# Mutating a helical minibinder against Campylobacter jejuni ribonuclease 3

The starting design was a 64-residue minibinder that laid three helices against the RNase III domain of ribonuclease 3 from Campylobacter jejuni subsp. jejuni serotype O:6. All structures here were computed, so every binding effect is a prediction, not a measurement.

Target: IEKLEQSLTYEFKDKNLLIHALTHKSFKKSYNNERLEFLGDAVLDLVVGEYLFHKFAKDAEGDLSKLRAALVNEKSFAKIANSLNLGDFIFMSVAEENNGGKEKPSILSDALEAIIGAIHLEAG

Starting binder: MRIDRRERRRERRERARRRRAFRRFLRRILYLLFAIAEEDPDVPDDVGRMIEQVGREAWLDLLW

Modelled complex:
């Protein structure tokens, strides 16, 4: 947990919020990261969209939409998650882990978005 | 009453610290998204040119 916070360069006030963000639905707790992922997805769309809006002030909406899609996608989030070794921190079932869950782009991407959602609740 | 004021100032400083850390994290995410997209061969050429221009500029934005 502290090692991940060092990689994120963010220290959670509520460590349980980070634990929730790292909990895949297969782990079968009363909570999982799906709602935090939903929030993080919205935060990322806004952050990227706002940046593009100001950076490319003379470009049409269609071009901005294509650019955002090229930036905001599962493949890219999975690569960022891998650079943080995020898979090592995700709680999932033994079955999911045996099926390669810690390396799955969807699981990695969802966890990254959930972390952003969690940080947004504390810091946004 | 004085303890309350000191506690409230401390909490405001801590919230501000967390907000600054989050902003730095988000800027890092933005930089990495552009860097990844710049190396992605599946990106259409017109979008790729926009990304290449911004990729270096995003790095400069993160410094300042």
């Amino acid at each position: 947990i502290e090692k991940l916070e060092q990689s994120l360069t963010y220290e959670f006030k509520d460590k349980n919020l980070l634990i929730h963000a790292l909990t895949h639905k297969s782990f079968k707790k009363s909570y999982n990261n799906e709602r935090l992922e939903f929030l993080g997805d919205a935060v990322l769309d806004l952050v990227v969209g706002e940046y593009l809006f100001h950076k490319f002030a003379k470009d049409a909406e269609g071009d901005l939409s294509k650019l955002r899609a090229a930036l905001v996608n599962e493949k890219s989030f999975a690569k960022i998650a891998n650079s943080l070794n995020l898979g090592d921190f995700i709680f999932m079932s033994v079955a999911e882990e045996n099926n390669g869950g810690k390396e799955k782009p969807s699981i990695l991407s969802d966890a990254l978005e959930a972390i952003i959602g969690a940080i947004h609740l504390e810091a946004g | 009453m004085r303890i309350d004021r000191r506690e409230r100032r401390r909490e405001r400083r801590e919230r501000a610290r967390r907000r600054r850390a989050f902003r730095r994290f988000l800027r890092r995410i933005l930089y990495l998204l552009f860097a990844i997209a710049e190396e992605d061969p599946d990106v259409p050429d017109d979008v790729g040119r926009m990304i290449e221009q911004v990729g270096r500029e995003a790095w400069l934005d993160l410094l300042w």

Binder helix 1 ran along a hydrophobic surface that included target Leu71, Ile80 and Ile119. The following loop paired two aspartates with target Lys75, helix 2 covered target Phe56 and Leu67, and helix 3 reached target Tyr51.

Each mutant was made from the parent, the best binder so far, and its mutations were kept only if predicted binding improved.

## Around target Tyr51 and along helix 1

The first mutant had leucine in place of Val54, serine in place of Ala58 and histidine in place of Asp61. Val54 had touched target Tyr51, Lys55 and Phe56, while Ala58 grazed that tyrosine and Asp61 hydrogen-bonded to it. The predicted grip tightened, and this became the parent. Leu54 kept only target Lys55 and Phe56, and both the hydrogen bond and binder Glu57's salt bridge disappeared, so the contacts do not explain the gain.

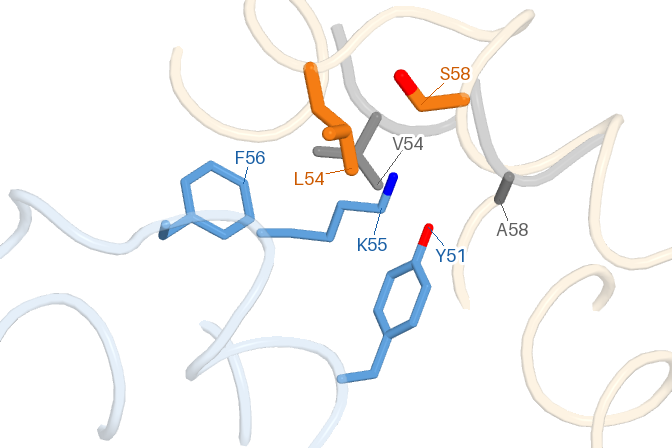
Leucine in place of Val54 and serine in place of Ala58 by target Tyr51, Lys55 and Phe56, with old side chains gray, new ones orange and target residues blue. Here and below, any dashes link polar atoms that lie close in one sampled model; only those that persist from model to model count as bonds in the text.

Next came valine in place of Ile36, which lay against target Ser76, Lys79 and Ile80, and asparagine in place of Asp40, a partner of target Lys75. Carrying both, the binder was predicted to bind far worse than the parent. Val36 fell short of target Ile80 and the neutral Asn40 lost the salt bridge; either could have been responsible.

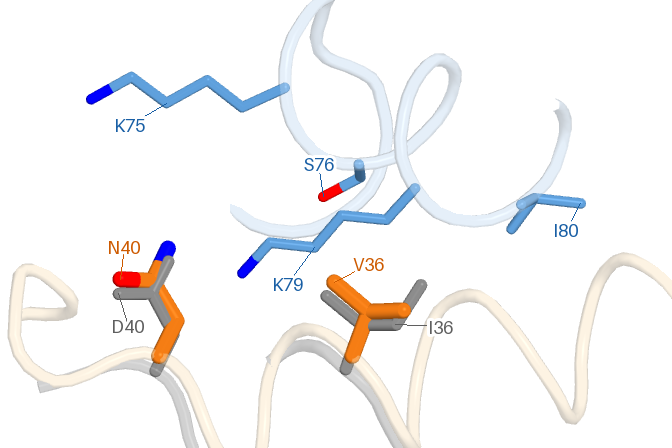
Valine in place of Ile36 and asparagine in place of Asp40, with target Lys75, Ser76, Lys79 and Ile80.

Aspartate in place of Phe22 came with phenylalanine in place of Leu32 and leucine in place of Met50. On the target, Phe22 had covered Ile116, Ile119, His120, Ala123 and Gly124, Leu32 touched Ile80, and Met50 spanned Phe56, Asp59, Asp63 and Leu67. The prediction was a large loss in affinity. Phe32 retained its contact, but Asp22 kept only target Ile119 and Ala123, and Leu50 only Phe56. Thinner packing and a charge on a nonpolar patch were plausible causes.

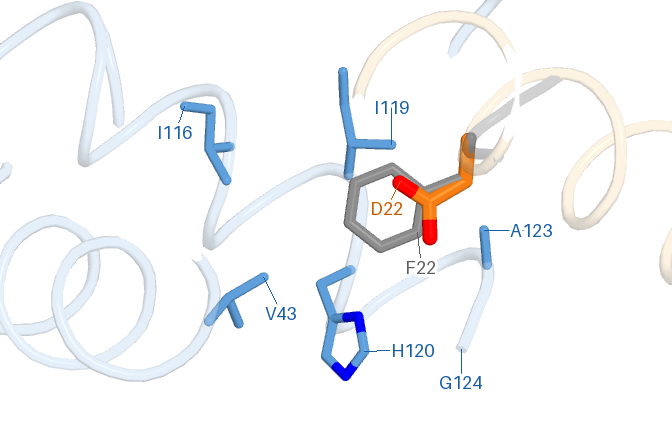
Aspartate in place of Phe22, with target Ile116, Ile119, His120 and Ala123.

Valine went in place of Leu30, which touched target Val48 and Tyr51, and arginine in place of Gln53, which had no stable partner. When these entered the parent, modeled binding improved, and both were carried forward. Val30 kept only target Tyr51, while Arg53 lay on target Phe56 and formed a salt bridge with Asp59. Arginine's long stem and charged tip suit such neighbors, though the valine may also have contributed.

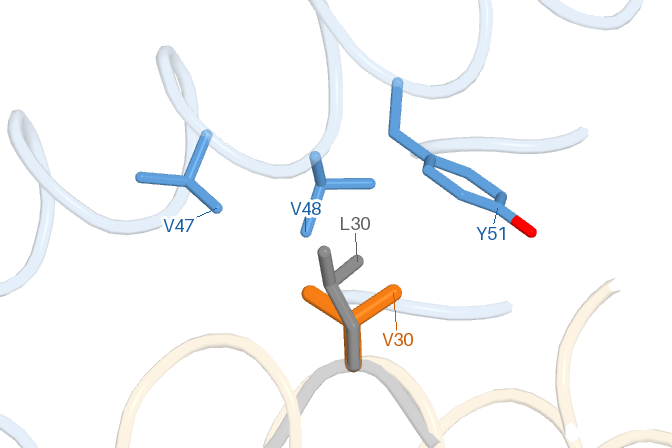
Valine in place of Leu30, with target Val47, Val48 and Tyr51.

## Helix 2 and the periphery

Another mutant combined histidine in place of Arg2, leucine in place of Arg19 and arginine in place of Met50. Arg2 had no steady contact, Arg19 grazed target Ala123 and Gly124, and Met50 filled the patch between target Phe56 and Leu67. Recognition was predicted to deteriorate sharply. Arg50 paired with target Asp59 but left Asp63, and binder Phe34 lost target Leu52, suggesting disturbed packing.

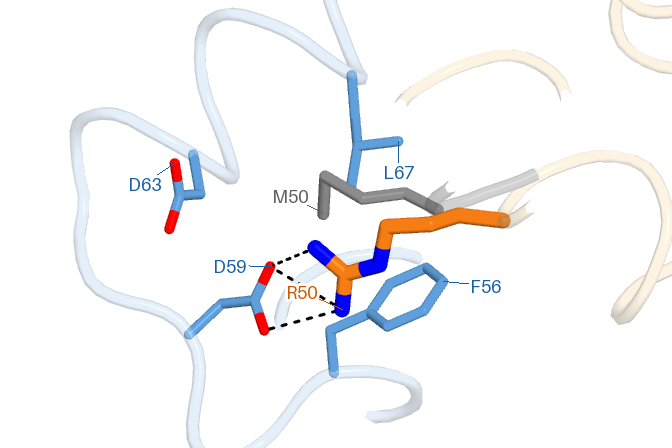
Arginine in place of Met50, with target Phe56, Asp59, Asp63 and Leu67.

Arginine in place of Met50 was also combined with tyrosine in place of Phe22, the ring on target Ile116 and its neighbors, and proline in place of Leu63, which had no stable contact. This mutant was a worse predicted binder than the parent. Tyr22 lost target Ile116 but hydrogen-bonded to His120, Arg50 behaved as before, and Pro63 brushed target Glu50. The new polar bonds apparently did not offset lost packing.

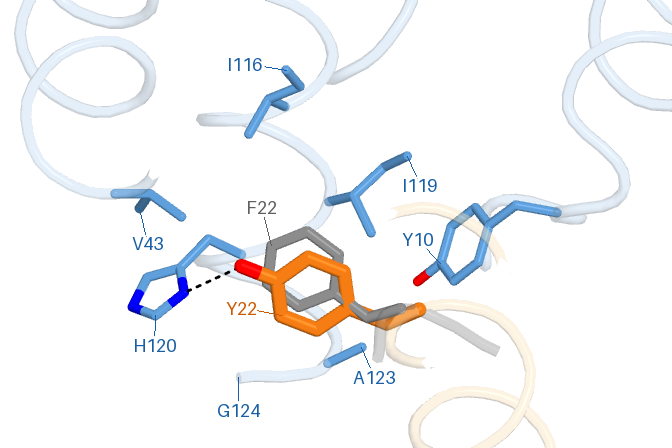
Tyrosine in place of Phe22, with target Ile116, Ile119 and His120.

The binder was then given glutamate in place of Asp45, which lacked a partner, and arginine in place of Met50 on the target's Phe56 patch. Its computed grip loosened greatly. Glu45 found no partner either, pointing to Arg50, again off target Asp63, as the likelier cause.

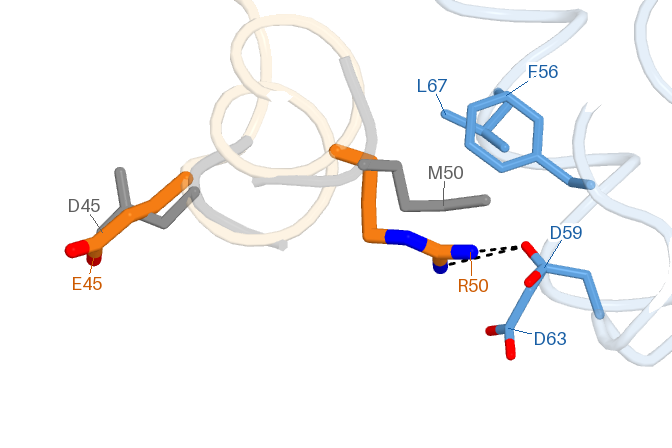
Arginine in place of Met50 and glutamate in place of Asp45, with target Phe56, Asp59, Asp63 and Leu67.

Histidine in place of Arg2 and valine in place of Glu57 changed two residues with no lasting target contact in the parent. With these, the binder was expected to bind about like the parent. Neither new side chain engaged the target, which probably explains it.

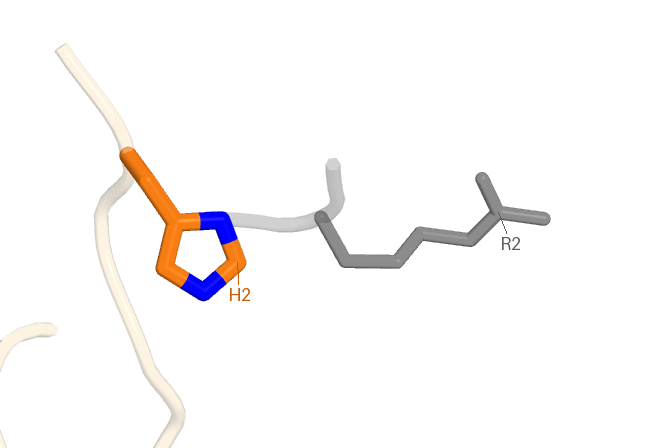
Histidine in place of Arg2, with the old binder overlaid on the new pose and no target residue close enough to draw.

## The target's His120 patch and its lysines

Leucine in place of Arg19 and tyrosine in place of Phe22, both beside target Ala123, came with methionine in place of Asp46, which formed a salt bridge with target Lys66. The model gave essentially no change in affinity. Tyr22 again bonded to target His120, and Met46 lay against target Asp63 and Lys66, perhaps compensating for the lost charge pair.

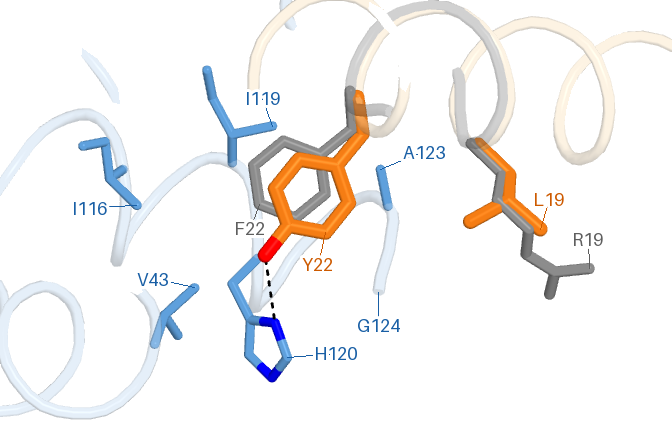
Tyrosine in place of Phe22 and leucine in place of Arg19, with target His120, Ala123 and Gly124.

Histidine in place of the unengaged Arg2 was paired with phenylalanine in place of Leu62, which rested on target Tyr51. Once these were introduced, predicted binding declined. Phe62 still touched the tyrosine, but binder Phe34 lost target Leu52, and binder Pro44 and Asp46 lost their packing against target Lys66. The bulkier ring may have shifted the helices.

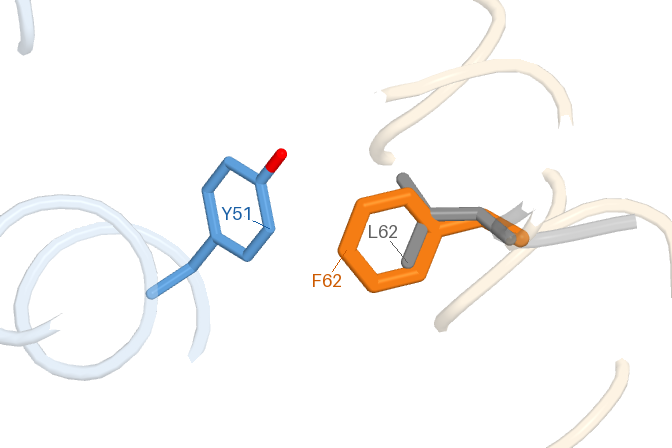
Phenylalanine in place of Leu62, with target Tyr51.

Tyrosine in place of Phe22, on the target's His120 patch, joined aspartate in place of Ile51, which touched target Leu67, and glutamate in place of the partnerless Arg56. Recognition was expected to deteriorate severely. Neither new acid held a target contact, and both loop salt bridges to target Lys75 vanished. Putting a charge at hydrophobic position 51 was a likely cause, though it was not isolated.

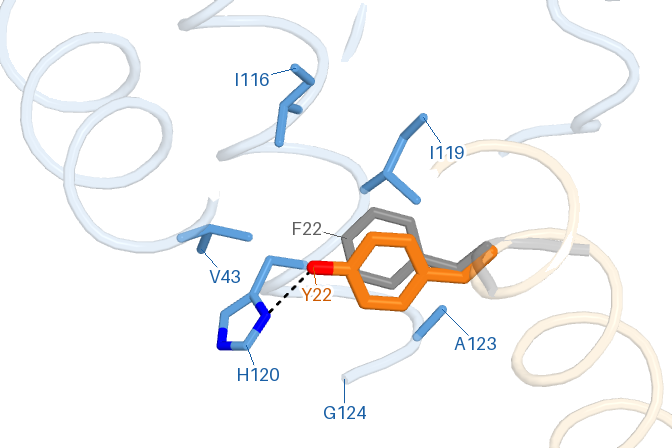
Tyrosine in place of Phe22, with target Ile119, His120 and Ala123.

Valine went in place of Leu33, methionine in place of Ala37 and tyrosine in place of Asp40. On the target, Leu33 had nestled among Leu71, Phe77 and Ile80, Ala37 grazed Ala70 and Leu71, and Asp40 paired with Lys75. This was a far worse predicted binder than the parent. Met37 made fuller contact, but Val33 kept only target Leu71, and Tyr40 touched the lysine without a salt bridge. Those losses probably outweighed the added packing.

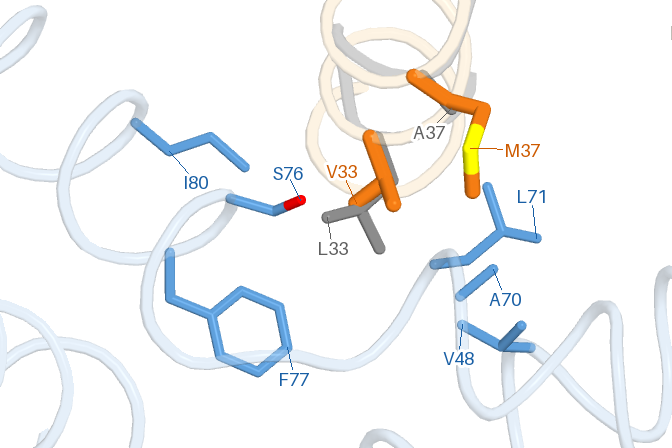
Valine in place of Leu33 and methionine in place of Ala37, with target Ala70, Leu71, Phe77 and Ile80.

The binder next received histidine in place of the unengaged Arg2 and tyrosine in place of Phe22, which covered the target's His120 patch. Its modeled grip stayed about as it was. Tyr22 exchanged target Ile116 for the His120 hydrogen bond, suggesting that either aromatic ring served.

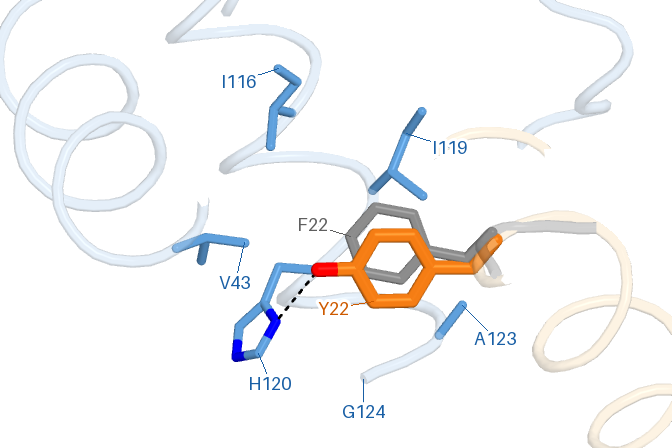
Tyrosine in place of Phe22, with target Ile116, His120 and Gly124.

## Around target Leu67 and Ile80

Tyrosine in place of Phe22, by target His120, was paired with arginine in place of Met50, by target Leu67. Carrying these, the binder was predicted to bind far worse than the parent. Arg50 again paired with target Asp59 and lost Asp63. Since the tyrosine had been tolerated, arginine was the probable cause. The contacts do not clearly explain why this pair had fared less badly alongside Pro63.

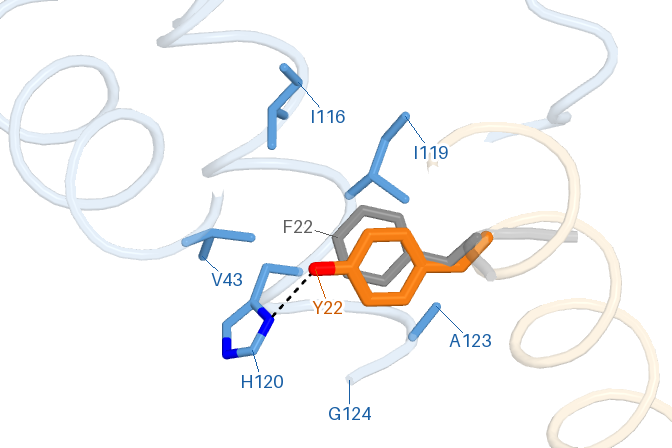
Tyrosine in place of Phe22, with target Val43, Ile119 and His120.

Methionine in place of Phe25 came with tryptophan in place of Ile29 and alanine in place of Ile51. On the target, Phe25 had touched Leu8, Ile116 and Ile119, Ile29 met Ile80, and Ile51 met Leu67. The result was a large loss in computed affinity. Trp29 added target Leu8, Leu112 and Ile116, but Met25 lost target Ile116 and Ala51 held no contact. Crowding in one place and a gap in another may both have hurt.

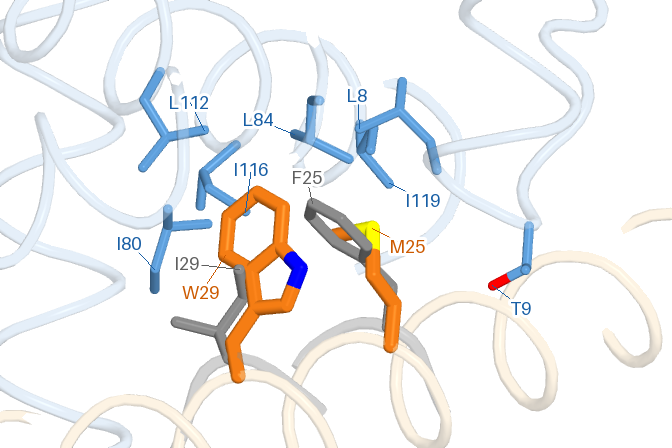
Methionine in place of Phe25 and tryptophan in place of Ile29, with target Leu8, Ile80, Leu112 and Ile116.

Isoleucine went in place of Leu33, which reached target Leu71, Phe77 and Ile80, and tyrosine in place of Met50 on the target's Phe56 patch. With these in the parent, predicted binding declined steeply. Ile33 lost target Ile80, while Tyr50 hydrogen-bonded to target Asp59 but left Asp63. Shape may have mattered at both sites.

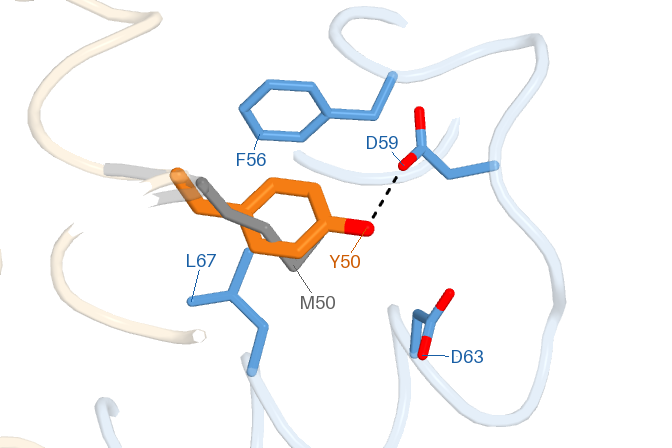
Tyrosine in place of Met50, with target Phe56, Asp59, Asp63 and Leu67.

Valine in place of Ile29, which touched target Ile80, was combined with lysine in place of Met50, between target Phe56 and Leu67. Recognition was predicted to deteriorate greatly. Val29 only grazed target Leu44 and Ile80, and Lys50, like arginine, paired with target Asp59 while losing Asp63. Again, a salt bridge seemed a poor substitute for close packing.

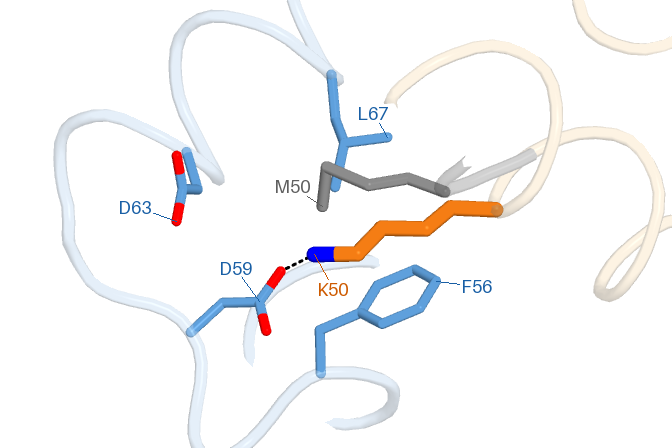
Lysine in place of Met50, with target Phe56, Asp59, Asp63 and Leu67.

## The whole interface

The best design carried Val30, Arg53, Leu54, Ser58 and His61. It was predicted to bind better than the start, with a confidently modeled interface.

Final binder: MRIDRRERRRERRERARRRRAFRRFLRRIVYLLFAIAEEDPDVPDDVGRMIERLGRESWLHLLW

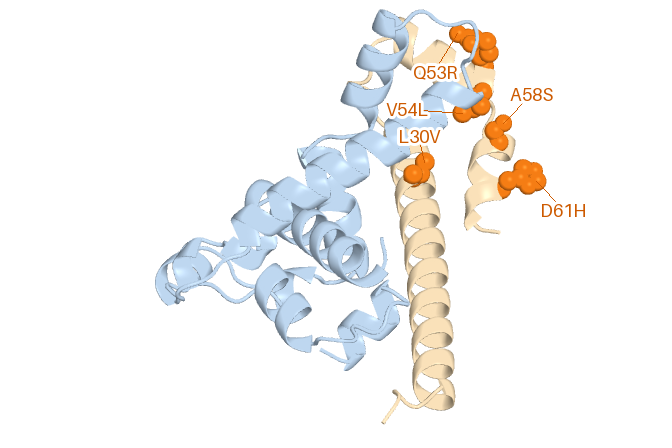
The final complex, with the target pale blue, the binder pale orange and side chains that differ from the start as orange spheres.

The predictions favored a closely fitted hydrophobic face. On the binder, that meant phenylalanine or tyrosine at 22, Phe25 beside it, and Ile29, Leu33 and Ile36 all reaching target Ile80. Helix 2 did best with flexible, uncharged Met50 and aliphatic Ile51 against target Leu67. Charge was favored at the edges, with Asp40 and Asp42 facing target Lys75 and Arg53 facing target Asp59.

The models disfavored replacing binder Met50, even for a new polar bond. They also disfavored mutants with aspartate at 22 or 51, shorter side chains at 29, 33, 36 or 51, bulky rings at 29 or 62, or no acid at 40. Because the mutations came in groups, each of these preferences remains an inference.